The target is the flagellar biosynthesis regulator FlaF from Pseudomonadota.

Target sequence: MYRSIYNQMAEDTGAAIRENERLAFERCITLLKRAEAHGRGSRESVEALVFVNRLWTILLEDLSHPENGLPESLRAGLISVGIWILRQTERIRQGEADGFSSLIEVSQTISNGLRQV

Starting minibinder: SKEEIVEETVEQLRPTIEAFKESGDVSMEAIIAFMVLQLRSFGANNEELEEAWQELAEYDDPDEALEKFKEILREVLQ

Here is the predicted structure of the unmutated complex.
Amino acid sequence: MYRSIYNQMAEDTGAAIRENERLAFERCITLLKRAEAHGRGSRESVEALVFVNRLWTILLEDLSHPENGLPESLRAGLISVGIWILRQTERIRQGEADGFSSLIEVSQTISNGLRQV
Amino acid sequence: SKEEIVEETVEQLRPTIEAFKESGDVSMEAIIAFMVLQLRSFGANNEELEEAWQELAEYDDPDEALEKFKEILREVLQ
């Protein structure tokens, strides 16, 4: 019974992110724009990269579940996007990327496409 | 109009595609995912999304895939 309750809590967390995904992406984009304005190494940069990592870790887990509802090919493609995003956050931390503009553009595009009809 | 929606969608996607091309480690799979995901927002069902994926997967050049995406989006908007 503990396993069932734990699985329901994990599913509820994923469902909560899906129910508030527009707000989560709006927060993500806001943090990324602040990070861009203050530059790499700033407190704002650290906050944005932590949030991006947390958001995409949750989304990658959700995309891996069969009950996600998206077609398998699209889920695989979005997983590839998420892996790139996590790599890009690390590049920024290491000084190998110029800044936050690519994360902002990708986040905006994903937010636009996840809208329910 | 329909053509305005198509053009706006393409212009929204273009910066993301260019960022992926510049990074050098992004697959066509990721690029196609951005295109197919947009069709969902316009009401494409899962069968239509999978069909679009298969059509776009025939391309290994992002610009050619984007031109095909325009055709697919026009069909979805009808």
């Amino acid at each position: 019974m503990y396993r069932s309750i734990y699985n329901q809590m994990a599913e509820d967390t994923g469902a909560a992110i899906r129910e508030n995904e527009r707000l989560a992406f709006e927060r993500c984009i806001t943090l990324l724009k602040r990070a861009e304005a203050h530059g790499r190494g700033s407190r704002e940069s650290v906050e944005a990269l932590v949030f991006v990592n947390r958001l995409w870790t949750i989304l990658l887990e959700d995309l891996s579940h069969p009950e996600n509802g998206l077609p398998e090919s699209l889920r695989a493609g979005l997983i590839s996007v998420g892996i790139w995003i996590l790599r890009q956050t690390e590049r920024i931390r290491q000084g190998e990327a110029d800044g936050f503009s690519s994360l902002i553009e990708v986040s905006q595009t994903i937010s636009n496409g996840l809208r329910q009809v | 109009s329909k053509e305005e929606i198509v053009e706006e969608t393409v212009e929204q996607l273009r910066p993301t595609i260019e960022a992926f091309k510049e990074s050098g480690d992004v697959s066509m799979e990721a690029i196609i995912a951005f295109m197919v995901l947009q069709l969902r927002s316009f009401g494409a069902n899962n069968e239509e999304l999978e069909e679009a994926w298969q059509e776009l997967a025939e391309y290994d050049d992002p610009d050619e895939a984007l031109e095909k995406f325009k055709e697919i989006l026009r069909e979805v908007l009808q």

Every structure and binding effect described here is predicted, and none is measured.

Q: In the starting binder, our first reference, Pro15 in helix 1 rests on FlaF's Glu105, loop residue Ser27 grazes its Ser80, and Ser41 in helix 2 meets its Gly113. What do Pro15Lys, Ser27Asp and Ser41Thr do to affinity?

A: They raise predicted affinity, and this variant becomes the reference. Lys15 and Asp27 keep the old contacts, while Thr41 hydrogen-bonds to the target backbone at Asn112 and Gly113. Those bonds may help, though helix 1 also gains contacts and no mutation is tested alone.

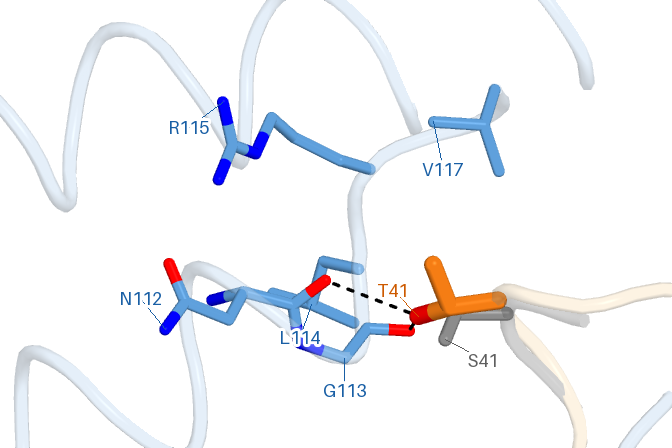
Ser41Thr beside target residues Asn112 to Arg115, with the old side chain gray, the new one orange and the target blue. Only one of the repeated predictions is pictured each time, with dashes for its possible hydrogen bonds; only those that persist from model to model count as bonds in the text.

Q: Binder Glu29, in helix 2, lies against FlaF's Ala76 and hydrogen-bonds to its Ser80. Can Glu29Ser be regarded as beneficial?

A: Yes, it is predicted to be beneficial, and it joins the reference. Ser29 only brushes target Gly77 and Ser80, while binder Ala19 and Glu22 gain hydrogen bonds to target Ser102. A shorter side chain may let the binder settle better, despite some polar contacts lost elsewhere.

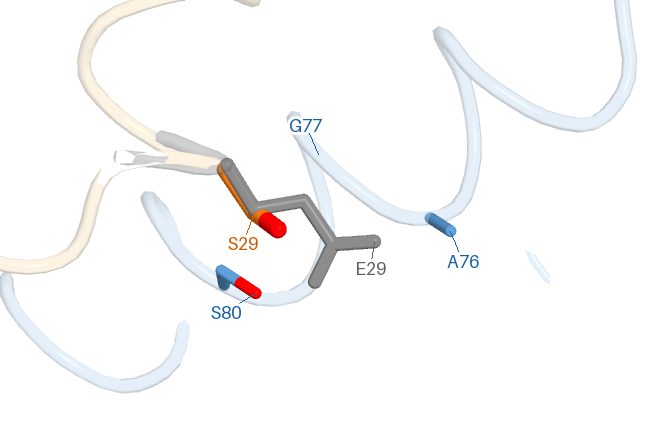
Glu29Ser beside target Ala76, Gly77 and Ser80.

Q: In helix 2, Val36 touches FlaF's Leu74, and Leu37 nestles among its Leu74, Leu78, Ile110, Gly113 and Leu114. Asn46 in helix 3 bonds to the target's Gly69 backbone and touches its Pro71. Should a variant with Val36Ala, Leu37Phe and Asn46His keep, gain or lose binding?

A: It is likely to lose a great deal, so the reference stands. Phe37 adds target Leu70, but Ala36 scarcely reaches Leu74 and His46 lacks the backbone bond. Either loss could contribute.

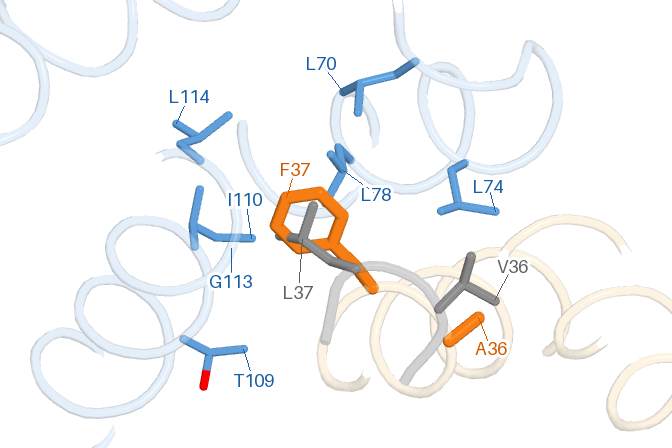
Leu37Phe and Val36Ala near target Leu70, Leu74, Leu78 and Ile110.

Q: Ala30 and Val36 of helix 2 sit against FlaF's Val81 and Leu74, respectively. Do Ala30Arg and Val36Met leave the target bound more firmly than the reference does?

A: No, far less firmly in the prediction, and both are dropped. Met36 retains its contact, and Arg30 bonds to target Ser80 while lying against Val81 and Trp84. Helix 1 loses contacts, suggesting that the added bulk shifts the binder.

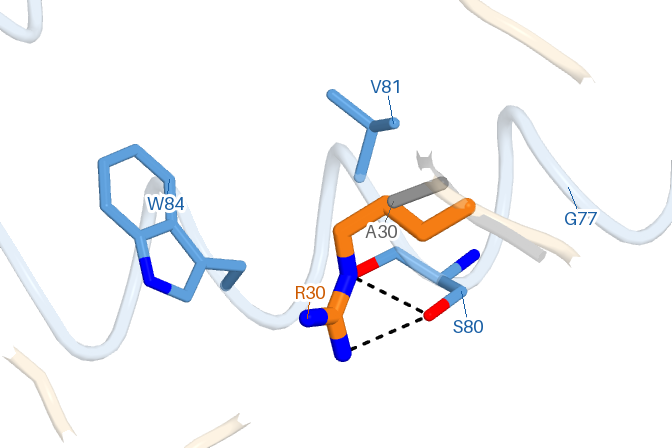
Ala30Arg beside target Ser80, Val81 and Trp84.

Q: Gln12 in helix 1 hydrogen-bonds to FlaF's Glu105, and binder Thr41 rests on its Gly113. How would you classify Gln12His with Thr41Ser: enhancing, neutral or detrimental?

A: Neutral, as computed, so the reference is unchanged. His12 and Ser41 only skim the target, which suggests that the old contacts contribute little in this design.

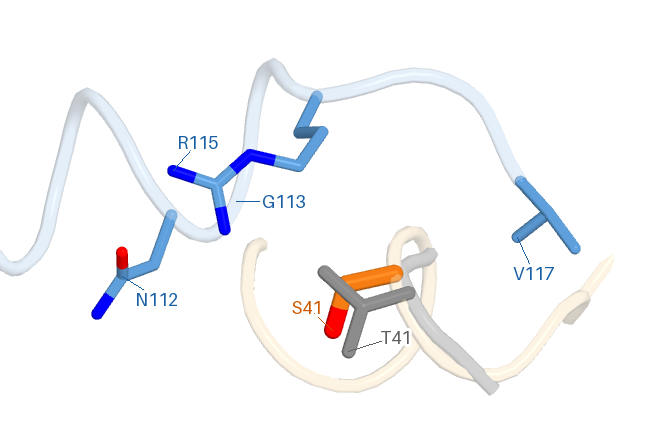
Thr41Ser near target Asn112, Gly113, Arg115 and Val117.

Q: In helix 2, Phe34 covers FlaF's Val81, Val106, Thr109 and Ile110, while Arg40 touches its Leu70 and bonds to its backbone at Gly113 and Leu114. Does Phe34Leu with Arg40Met improve binding, or is it a liability?

A: The pair improves predicted binding and is carried forward. Leu34 keeps all its partners except Val106, and Met40 lies against target Arg18 and Leu70. Leucine may fit more easily, or removing a positive charge near Arg18 may relieve repulsion.

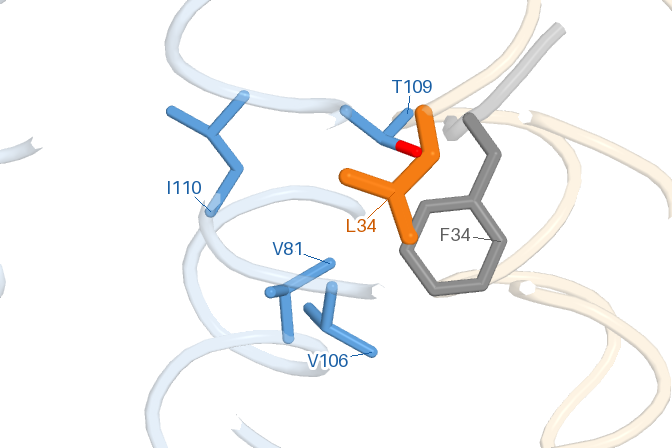
Phe34Leu among target Val81, Val106, Thr109 and Ile110.

Q: In helix 1, Thr16 hydrogen-bonds to FlaF's Thr109 and Ala19 touches its Ser102, while binder Met40 meets its Arg18 and Leu70. What do Thr16Ile, Ala19Met and Met40Ile do to affinity?

A: They lower modelled affinity and are not kept. Ile16 and Met19 add packing around target Glu105, but Ile16 cannot make the hydroxyl's bond and Ile40 makes only glancing contact. The extra packing apparently fails to compensate.

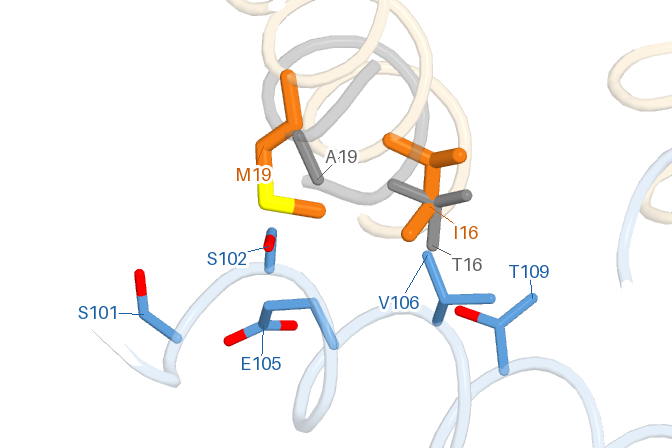
Thr16Ile and Ala19Met near target Ser102, Glu105, Val106 and Thr109.

Q: Leu49 in helix 3 leans on FlaF's Pro71. Can Leu49Ile be regarded as beneficial?

A: No, it is predicted to be inconsequential, and leucine stays. Ile49 reaches the same proline, so either branched hydrophobic side chain seems adequate.

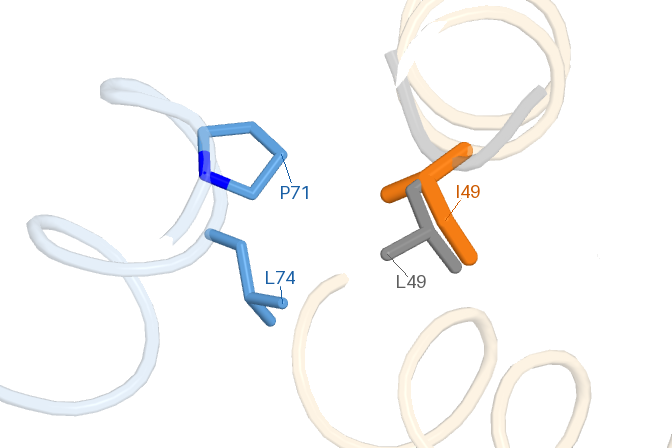
Leu49Ile beside target Pro71 and Leu74.

Q: Along helix 3, Asn46 engages FlaF's Gly69 and Pro71, Glu50 grazes its Pro71 and Ser73, and Gln54 brushes that serine too. Is a variant with Asn46Thr, Glu50Asp and Gln54Met expected to keep, gain or lose binding?

A: It is likely to keep binding, without replacing the reference. Thr46 and Asp50 touch target Pro71, and Met54 finds no steady partner. The bond to Gly69 disappears, so it looks dispensable here.

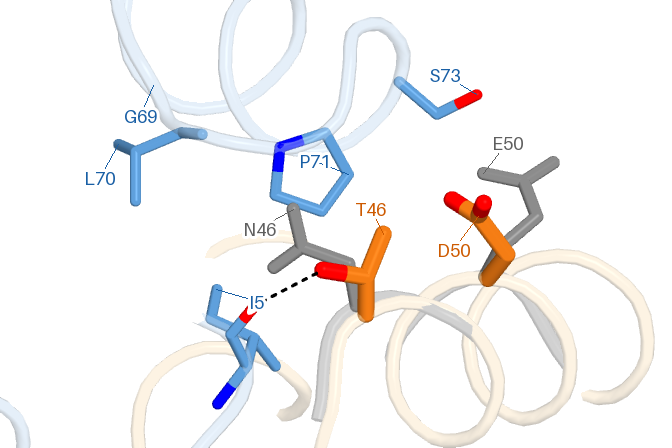
Asn46Thr and Glu50Asp near target Gly69, Pro71 and Ser73.

Q: The binder's loop residue Asp25 contacts FlaF's Trp84 and forms salt bridges with its Arg87 and Arg91. Binder Leu37 touches target Ile110 and Gly113, and Thr41 bonds to the target backbone at Asn112, Gly113 and Arg115. Do Asp25Phe, Leu37Ser and Thr41Asp leave FlaF bound more firmly?

A: No, less firmly by prediction, so the reference holds. Phe25 keeps Trp84 but forfeits the salt bridges, Ser37 hardly reaches the target, and Asp41 bonds to the backbone of target Gln116 instead. Lost charge pairing and lost hydrophobic packing are both plausible causes.

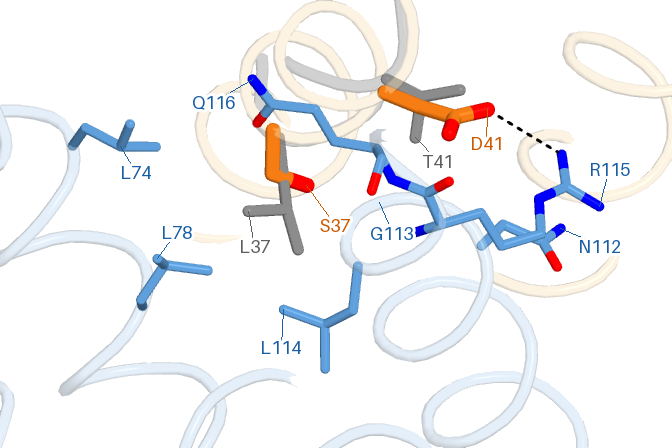
Thr41Asp and Leu37Ser near target Leu74, Gly113, Arg115 and Gln116.

Q: Binder Thr41 makes those same backbone bonds, and Asn46 bonds to FlaF's Gly69. Is Thr41Ser with Asn46Glu enhancing, neutral or detrimental?

A: Neutral in the model, and neither is adopted. Ser41 simply rests on target Gly113, and Glu46 skims target Pro71. Losing the bonds costs little, which cautions against crediting Thr41 alone for the first variant's gain.

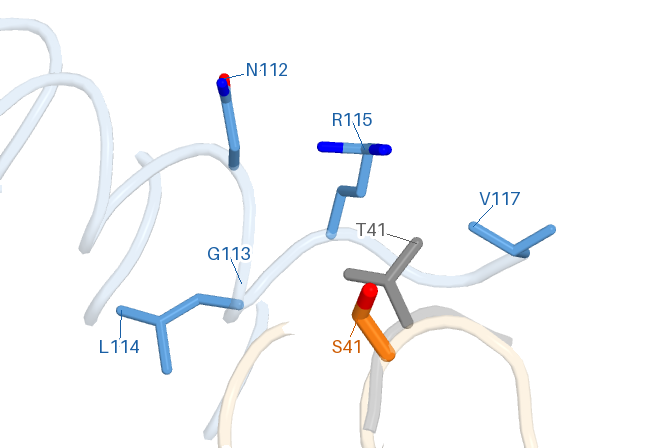
Thr41Ser beside target Asn112 to Arg115 and Val117.

Q: Trp53 in helix 3 spreads over FlaF's Ser73, Leu74 and Gly77. Does Trp53Thr improve binding, or is it a liability?

A: Neither, since the predicted effect is neutral, and tryptophan remains. Thr53 touches only target Ser73, so the large ring's wider coverage seems to add little.

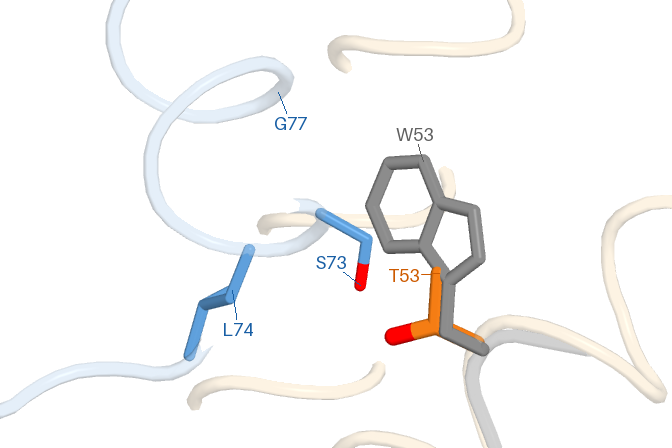
Trp53Thr beside target Ser73, Leu74 and Gly77.

Q: Binder Thr16 bonds to FlaF's Thr109, while Val36 and Leu49 rest on its Leu74 and Pro71. What do Thr16Gly, Val36Trp and Leu49Trp do to affinity?

A: They lower computed affinity and are set aside. Gly16 loses the bond, Trp36 stays on Leu74, and Trp49 has no lasting target contact. Glycine may also loosen helix 1, and bulk may explain the packing lost at binder Met40 and Thr41.

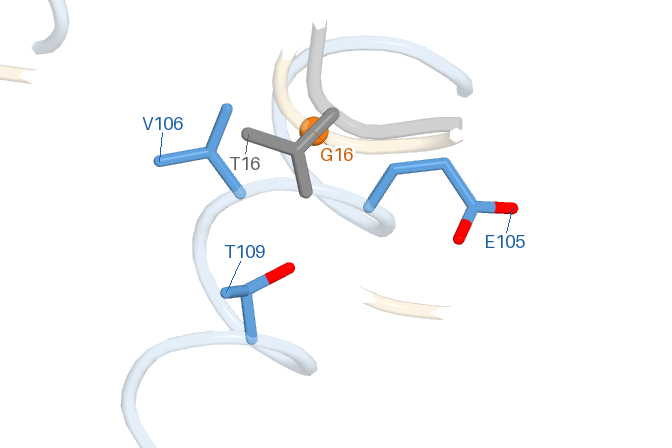
Thr16Gly near target Glu105, Val106 and Thr109.

Q: Binder Gln12 now bonds to FlaF's Glu105 and Thr109, Phe20 in helix 1 meets its Trp84, and Leu34 touches its Val81, Thr109 and Ile110. Can Gln12Lys, Phe20Trp and Leu34His be regarded as beneficial?

A: No, they are predicted to be strongly detrimental and are discarded. Trp20 adds target Val81 and Val106, but Lys12 disengages and His34 loses Val81 and Ile110. A polar ring probably suits this hydrophobic patch poorly, though its effect is not isolated.

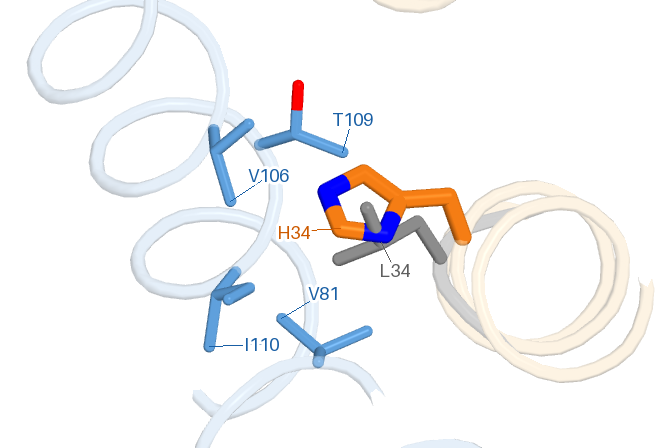
Leu34His among target Val81, Val106, Thr109 and Ile110.

Q: Binder Val36 contacts FlaF's Leu74, and Asn46 its Gly69 and Pro71. Would you expect Val36Phe with Asn46Phe to keep, gain or lose binding?

A: This variant is likely to lose binding, leaving the reference in place. Phe36 lies against target Tyr2 and Leu74, while Phe46 merely brushes target Met1 and Tyr2. Binder Met40 and Leu49 lose packing, perhaps because the rings displace this end of the interface.

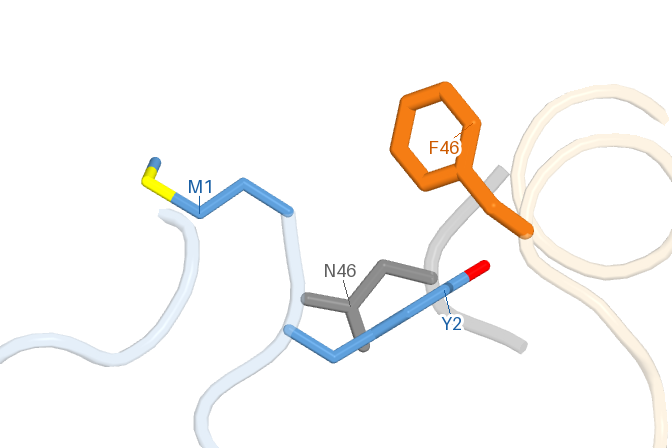
Asn46Phe near target Met1 and Tyr2, with the old binder laid onto the new pose.

Q: Binder Thr16 hydrogen-bonds to FlaF's Thr109. Does Thr16Tyr alone leave the target bound more firmly?

A: No, much less firmly according to the prediction, so threonine stays. Tyr16 bonds to target Thr109 and the Glu105 backbone, and packs against both residues and Val106. These contacts do not explain the loss, though the ring may be costly to accommodate.

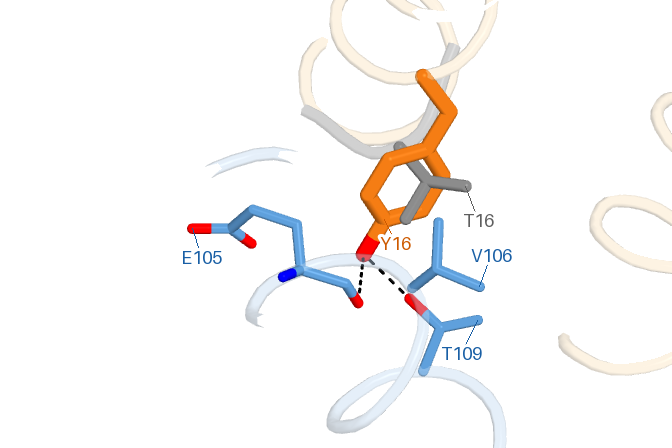
Thr16Tyr beside target Glu105, Val106 and Thr109.

Q: Binder Leu37 sits against FlaF's Ile110 and Gly113. Would you classify Leu37Trp as enhancing, neutral or detrimental?

A: Neutral, as modelled, and leucine is retained. Trp37 adds target Leu70, Leu78 and Leu114 and bonds to the Ile110 backbone. The site seems to accept bulk without rewarding it, so size at position 37 is unlikely by itself to explain the loss in the earlier Phe37 variant.

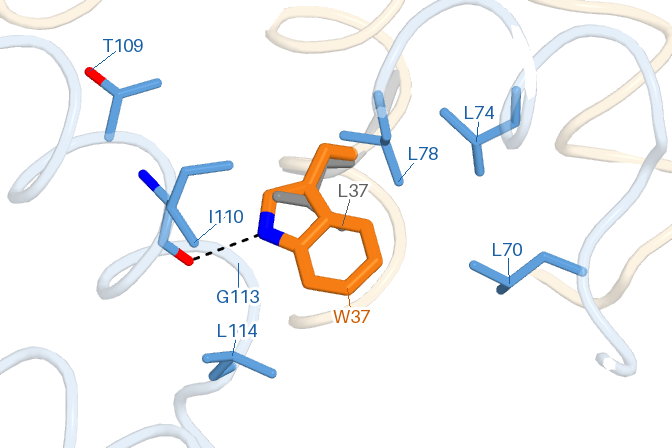
Leu37Trp among target Leu70, Leu78, Ile110 and Leu114.

The best design overall carries Pro15Lys, Ser27Asp, Glu29Ser, Phe34Leu, Arg40Met and Ser41Thr. It is predicted to bind far better than the start, with a confidently modelled interface.

Final sequence: SKEEIVEETVEQLRKTIEAFKESGDVDMSAIIALMVLQLMTFGANNEELEEAWQELAEYDDPDEALEKFKEILREVLQ

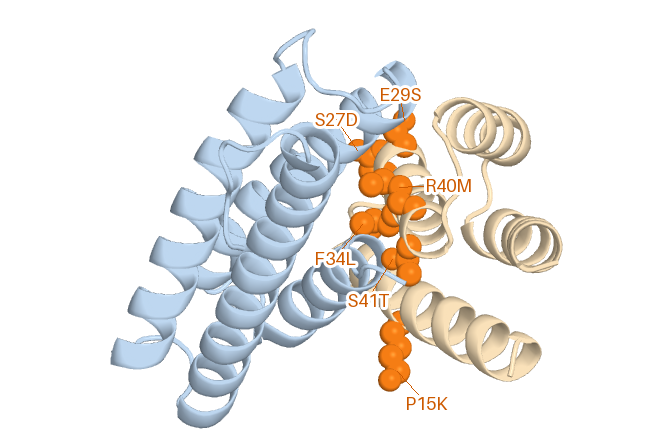
The final complex, with FlaF pale blue, the binder pale orange and the mutated side chains as orange spheres.

The predictions favor a binder whose helix 2 lays a hydrophobic face along FlaF's Leu70, Leu74, Val81 and Ile110. That means small residues at binder positions 29 and 30, valine at 36, leucine or tryptophan at 37, and Leu34 together with an uncharged Met40. Threonine or serine serves at 41.

Around that face, the favored design pairs Gln12 and a compact Thr16 with target Thr109, Phe20 with target Trp84, and an acidic Asp25 with target Arg87 and Arg91. Helix 3 is more forgiving, accepting modest changes at 46, 49 and 50 and a smaller residue at 53.

The clearest thing to avoid is tyrosine at binder position 16, where isoleucine and glycine also appear only in poorer variants. On the weaker evidence of combined mutations, the predictions also disfavor arginine at 30, histidine at 34, serine at 37, aromatic rings at 46 or 49, and replacing Asp25 or Val36. Additional contacts alone do not ensure better predicted binding.